Mutating a nanobody against an archaeal RNA polymerase

The target is DNA-directed RNA polymerase from an Altiarchaeales archaeon, possibly just one domain of it: MEFEFLEKKKGVVEVKFDEKEVAVALSKLLQDSGVDAYWYEPHPLYKDVRLHVEGDDAMADLKKAVTGLDKTWKQFSKELSAKLK

The starting binder is a nanobody: QVQLVESGGGLVQAGGSLTLSCVASGRPVRRLAVGWFRQAPGKEREFVAAIIGRRRVTNYADSVKGRFTISRDDAKNTVYLQMNSLKPEETAVYYCAADLYGVIFWDADSYSYWGQGTQVTVSS

The two are predicted to dock like this:
Amino acid sequence: MEFEFLEKKKGVVEVKFDEKEVAVALSKLLQDSGVDAYWYEPHPLYKDVRLHVEGDDAMADLKKAVTGLDKTWKQFSKELSAKLK
Amino acid sequence: QVQLVESGGGLVQAGGSLTLSCVASGRPVRRLAVGWFRQAPGKEREFVAAIIGRRRVTNYADSVKGRFTISRDDAKNTVYLQMNSLKPEETAVYYCAADLYGVIFWDADSYSYWGQGTQVTVSS
């Protein structure tokens, strides 16, 4: 997975990803926590999926959502490993 | 729970103009992706135009570029489609569609909420 910041300001962050799944997941986590966020794919056939985040501290919101996604994945991996023996 | 109600359809002569409206409820339109699709009898639903987010990022089907304009009035929670230089082959039911999280602009399956449609008929 690769990413690039298209905008990085106090009140706005926009990130370009080469995969949709992470942008979709982060958009949902951000919105569930009350943050103004959305994703979009501007052009077919390119690895260009964009996540847009707005708020008082959009970068902090994004970092918290990334941390939350990482924790969820780590907990799932732990539970799966225990059940598979 | 987003609800969408289209209006503004009707009969117009070729070369004429119409403005379609899509009134959203349940969520501010600035926090939605909103698109217009159309479906002629016996055909698949076709992408027309979309607008998303505070930055009003827009996308248009090639067939309507330069003639149609999508816009948004956040105070009225309404998205508009201005259609100019209408052609008889643009006769269709026009649908407003939306999503909470994000969309692939041209892909109807990425939109979770749909209006009931408004008929546009362009006579020769």

The site includes the target's strand from A37 to E41 and the loop after it, P42 to P44. Around these lie D36, the strand residues E7, V12, H52 and E54, and the helix residues K20, S27, K28, Q31 and D32. Numbering runs sequentially along each chain, with no antibody scheme.

All structures and binding effects here are computed by a prediction model, not measured in a laboratory. Each mutant is made from and compared with the reference, the best design up to that point.

1. By your best estimate, does changing I to D at position 52 and R to L at position 55 strengthen, weaken or preserve binding? It weakens it, by this prediction. In the reference's CDR2, I52 rests against the target's Y38 and Y40, while R55 forms a salt bridge with the target's E7 and lies against V12 and H52. The mutant cannot be placed with confidence. Putting a charge beside aromatic rings and removing an ion pair could each be costly, but their effects cannot be separated.

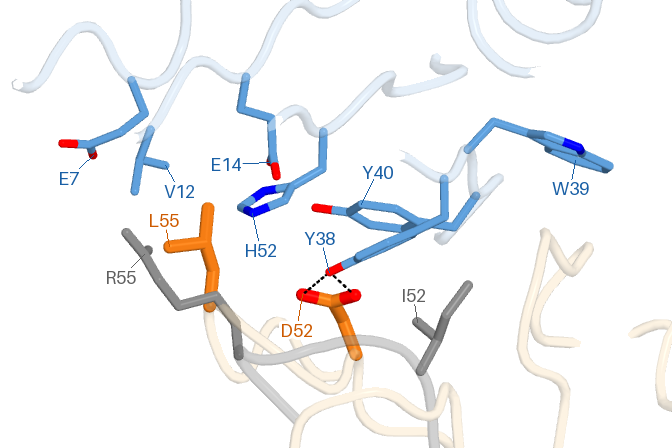
R to L at position 55 and I to D at position 52, with old side chains gray, new ones orange and target residues, including E7, Y38, Y40 and H52, blue. Only one of the repeated predictions is pictured each time, with dashes for its possible hydrogen bonds; the text follows the consensus of the predictions, so the two can differ.

2. Would the binder bind better or worse after W to E at position 106? Worse, the model predicts. This CDR3 tryptophan covers the target's E41, P42, H43 and P44, and with glutamate no reliable pose emerges. The likely cost is the broad ring surface, which suits a proline-rich loop.

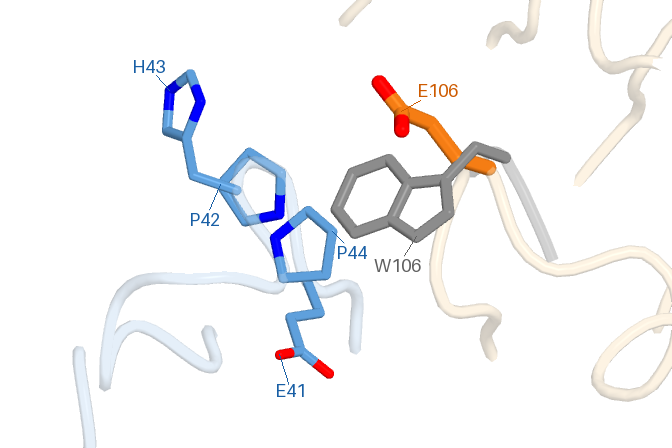
W to E at position 106, beside the target's E41 to P44.

3. What is the verdict on L to P at position 100 with S to T at position 110? Favourable: predicted binding improves, and both CDR3 mutations enter the reference. The backbone of L100 hydrogen-bonds to the target's Q31, which proline only grazes, and neither residue at 110 makes lasting contact. The binder's F105 gains a backbone hydrogen bond with the target's E41 and its I104 reaches the target's K20, although the salt bridge from binder R54 to target D36 is among the losses. Proline may stiffen the loop helpfully, but neither mutation can be credited alone.

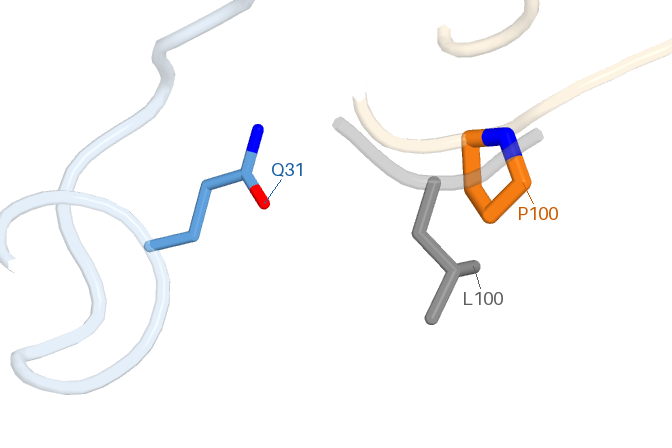
L to P at position 100, beside the target's Q31.

4. Can V to D at position 103 be regarded as beneficial for engaging the target? No, it is predicted to be highly detrimental. In CDR3, V103 pairs backbone to backbone with the target's W39 and E41, much like an added strand. The mutant has no dependable pose. Aspartate favours strand geometry far less than valine and would bring its charge near that glutamate, either of which might upset the pairing.

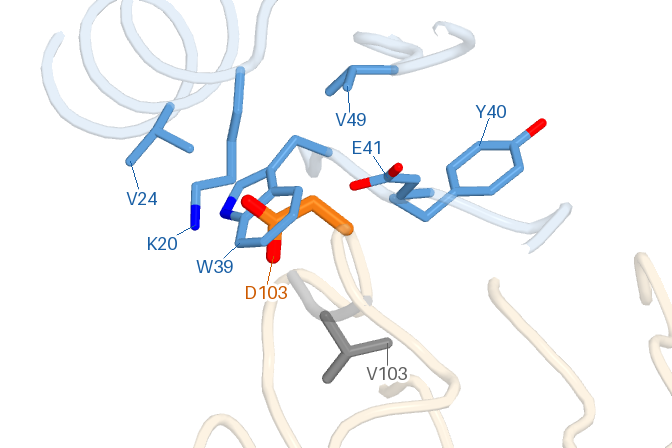
V to D at position 103, laid onto the reference pose near the target's W39, Y40 and E41.

5. With W to D at position 106, would you call the result a stronger or weaker binder? Much weaker, as modelled. The tryptophan's cover over the target's E41 to P44 is gone, and the model cannot settle on a complex. Like glutamate, aspartate presumably offers too little nonpolar surface for this loop.

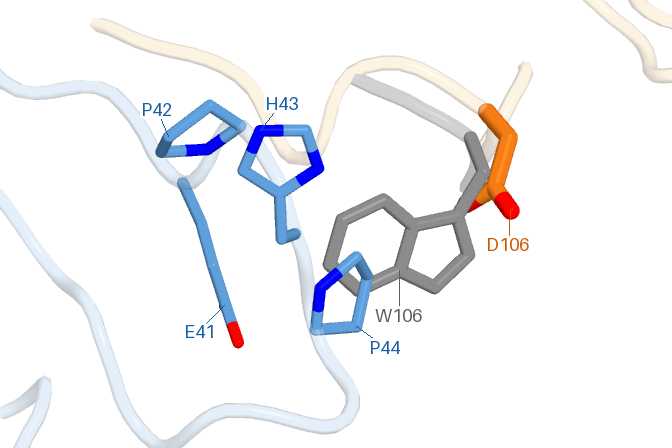
W to D at position 106, with the target's E41, P42, H43 and P44.

6. Would you estimate that R to Y at position 30 strengthens, weakens or preserves binding? It roughly preserves it, by this prediction, and the reference stays. This CDR1 arginine only brushes the target's D36, and tyrosine finds no steady partner. The binder's R55 and Y101 regain contact with the target's H52 and K28 respectively, to no evident benefit. Position 30 seems peripheral.

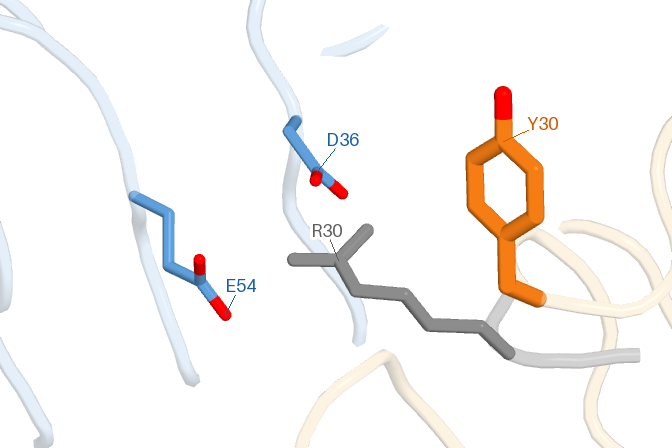
R to Y at position 30, with the target's D36 and E54.

7. Is binding better or worse after F to W at position 105? Far worse, according to the model. In CDR3, F105 sits against the target's Y40 and P42 while its backbone bonds to that of E41. Tryptophan yields no trustworthy pose, suggesting that its double ring is too large for the space.

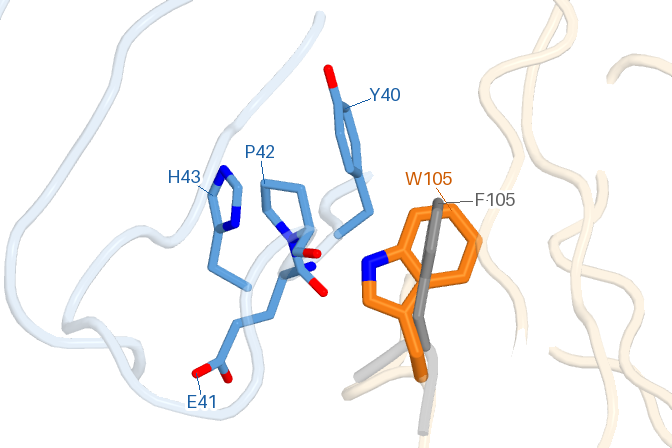
F to W at position 105, by the target's Y40 to H43.

8. What is the verdict on F to Y at position 105? Very unfavourable, with much weaker predicted binding. Tyrosine adds only a hydroxyl, yet the fit against the target's Y40 and P42 gives way to an uncertain placement. Both replacements are larger and more polar than phenylalanine, so the spot appears snug and suited to a plain hydrocarbon ring.

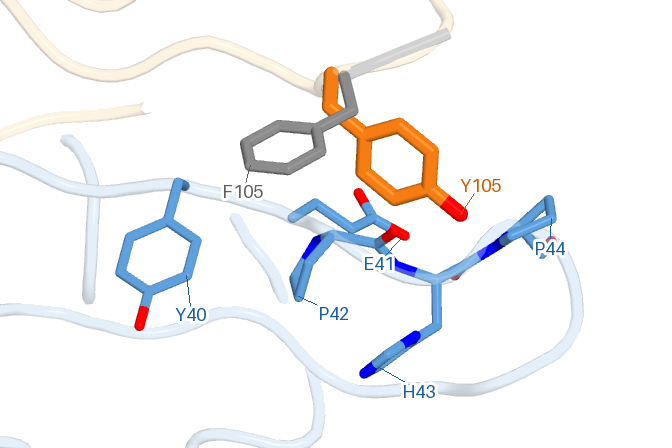
F to Y at position 105, laid onto the reference pose by the target's Y40 to P44.

9. Does D to N at position 109 count as beneficial? Yes, it is predicted to help, and it joins the reference. Neither side chain at this CDR3 position holds a target contact, and the only addition, binder R54 near the like-charged target K9, does not explain the gain. Removing a negative charge might suit a site with several acidic residues, or might alter the loop's shape.

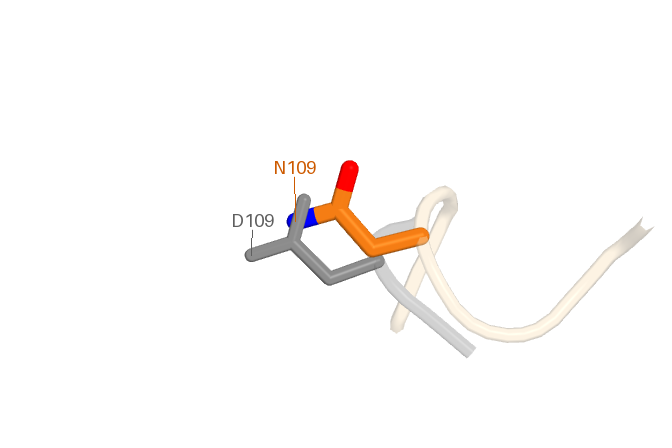
D to N at position 109, with no target residue close enough to draw.

10. Would N to L at position 59 make a stronger or weaker binder? A much weaker one, in the prediction. In the reference, this CDR2 asparagine hydrogen-bonds to the target's H43 and to the backbone of P42. Leucine is similar in size but has no polar group, and it scarcely meets P42. Those lost bonds probably matter, though contacts also change elsewhere.

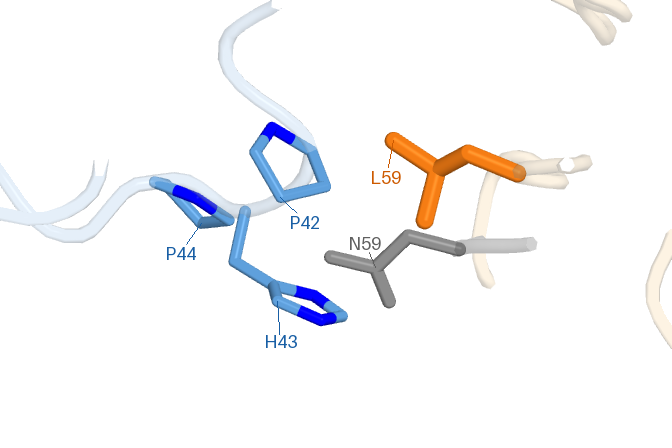
N to L at position 59, near the target's P42, H43 and P44.

11. What is your estimate for G to L at position 102: is binding strengthened, weakened or preserved? Greatly weakened, by the computed estimate. G102 lightly touches the target's W39 and lies between the two CDR3 residues that bond to its backbone. With leucine, no convincing complex forms in the model. There may be no room for a side chain, or the loop may need backbone angles that glycine adopts most easily.

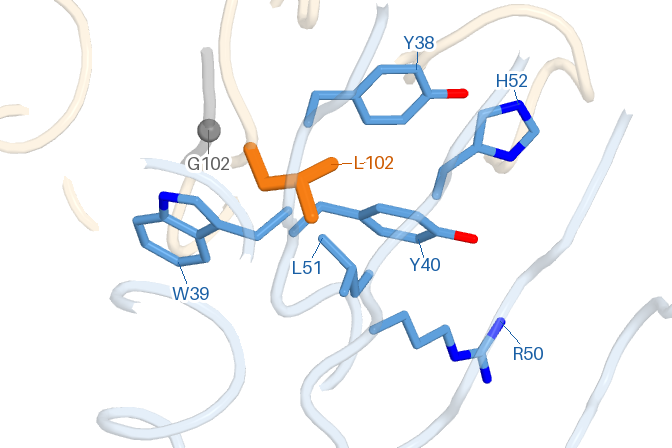
G to L at position 102, laid onto the reference pose near the target's Y38, W39, Y40 and H52.

12. Would the binder do better or worse with W to K at position 106? It is expected to bind far worse. Lysine keeps none of tryptophan's contacts with the target's E41 to P44, and a new salt bridge from binder R54 to target E54 does not compensate. Since both signs of charge fare poorly, the missing ring is a better explanation than repulsion from the target's E41.

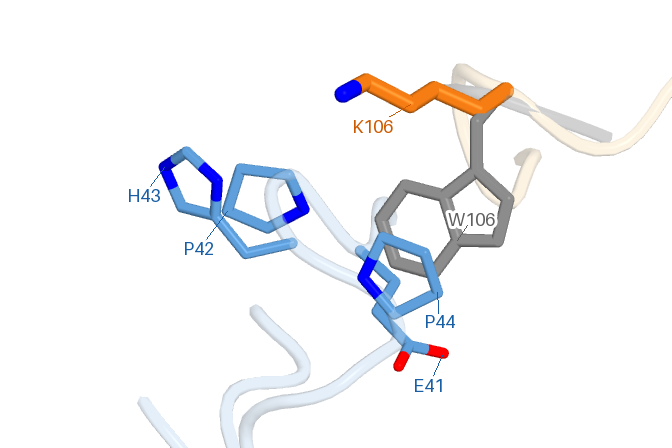
W to K at position 106, alongside the target's E41 to P44.

13. And the verdict on N to R at position 59? Strongly unfavourable for predicted binding. Arginine can donate hydrogen bonds, but it reproduces neither of asparagine's bonds to the target's P42 and H43, making only glancing contact with P42. Taken with leucine, this suggests a need for a short polar side chain with just the right reach.

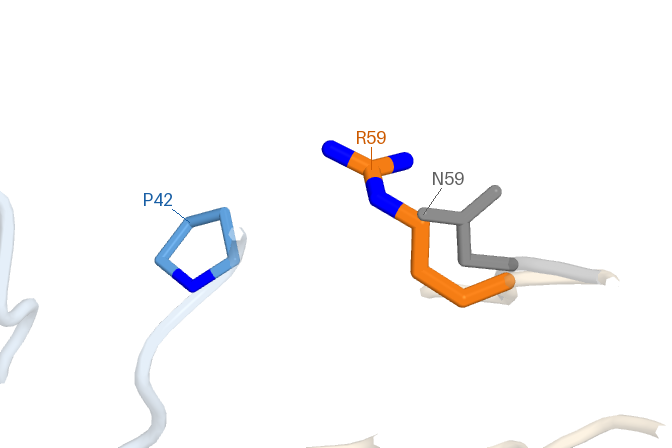
N to R at position 59, with the earlier binder laid onto the new pose beside the target's P42.

14. Can Y to Q at position 101 with I to Y at position 104 be considered beneficial? No, this CDR3 pair is modelled as detrimental. Q101 retains the tyrosine's contact with the target's Q31 and its backbone bonds to Q31 and W39. Y104 lies against the target's W39 and E41, as isoleucine does, and adds packing and a hydrogen bond with K20. The contacts do not account for the decline, and either mutation could be responsible.

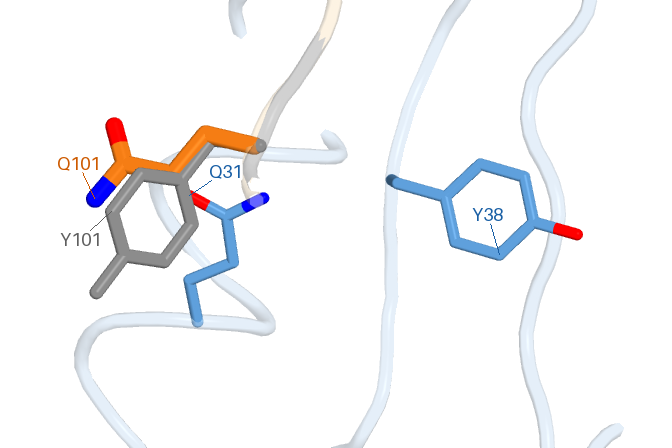
Y to Q at position 101, with the target's Q31 and Y38.

15. If G to F at position 53 is made, is the result a stronger or weaker binder? Far weaker, by prediction. This CDR2 glycine hardly reaches the target's Y38. Phenylalanine does press against it, but the whole pose shifts, and the binder's R54 trades the target's E7 for D36 and E54. The ring probably makes room for itself at the expense of the wider fit.

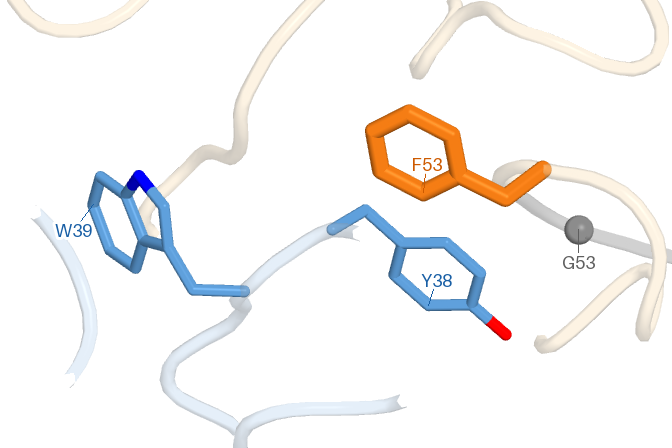
G to F at position 53, with the earlier binder laid onto the new pose by the target's Y38 and W39.

16. Do you estimate that I to S at position 104 strengthens, weakens or preserves binding? It strengthens it, by this prediction, and the mutation is kept. Isoleucine lies against the target's W39 and E41. Serine gives up W39 but stays against E41 and hydrogen-bonds to it. The binder's R27 and P100 also bond to the target's Q31, while the salt bridge from binder R31 to target D36 is among the contacts lost. A small hydroxyl side chain plausibly suits the neighbouring carboxylate better than a hydrocarbon does.

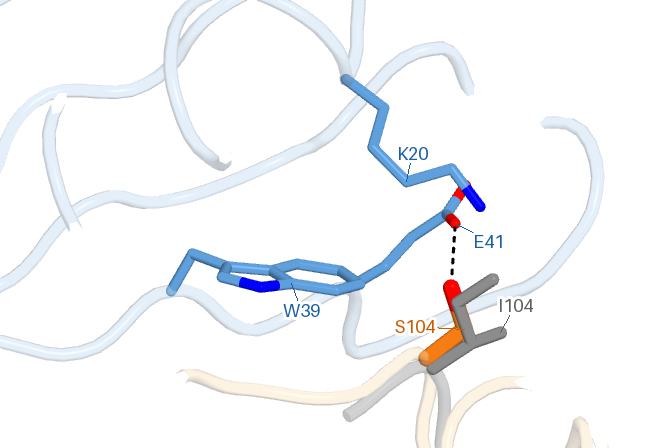
I to S at position 104, near the target's K20, W39 and E41.

The best design overall carries L to P at position 100, I to S at position 104, D to N at position 109 and S to T at position 110. It is predicted to bind far better than the start, with moderate confidence in the modelled interface.

Its sequence is: QVQLVESGGGLVQAGGSLTLSCVASGRPVRRLAVGWFRQAPGKEREFVAAIIGRRRVTNYADSVKGRFTISRDDAKNTVYLQMNSLKPEETAVYYCAADPYGVSFWDANTYSYWGQGTQVTVSS

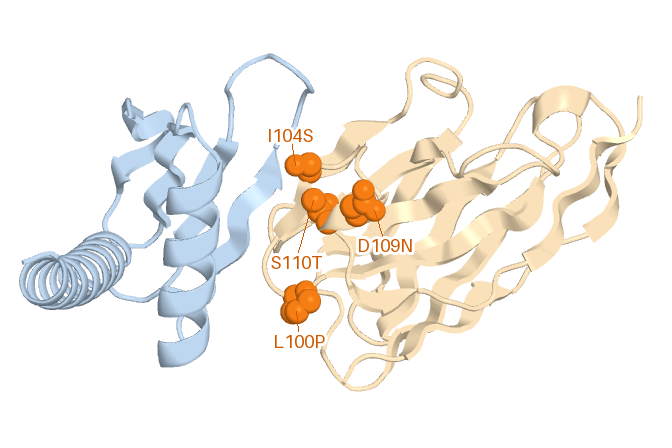
The whole final complex, with the target pale blue, the binder pale orange and the side chains that differ from the start as orange spheres.

For this target, the predictions favour a CDR3 whose positions 101, 103 and 105 pair through their backbones with the target's W39 and E41. Along that stretch of the binder, they favour glycine at 102, valine over aspartate at 103, a small hydrogen-bonding serine at 104, phenylalanine at 105 and tryptophan at 106 to cover the target's proline-rich loop. In CDR2, they favour glycine at 53 and asparagine at 59, bonded to the backbone of the target's P42.

The binder's hydrophobic I52 on the target's Y38 and Y40, and its positive R55 beside the target's E7, also look worth keeping, though they are tested only together. The same caveat applies to the binder's P100 and T110, whereas neutral asparagine at 109 is favoured on its own. The predictions argue against charge at binder positions 103 or 106, bulk at 53 or 102, a larger ring at 105, and leucine or arginine at 59.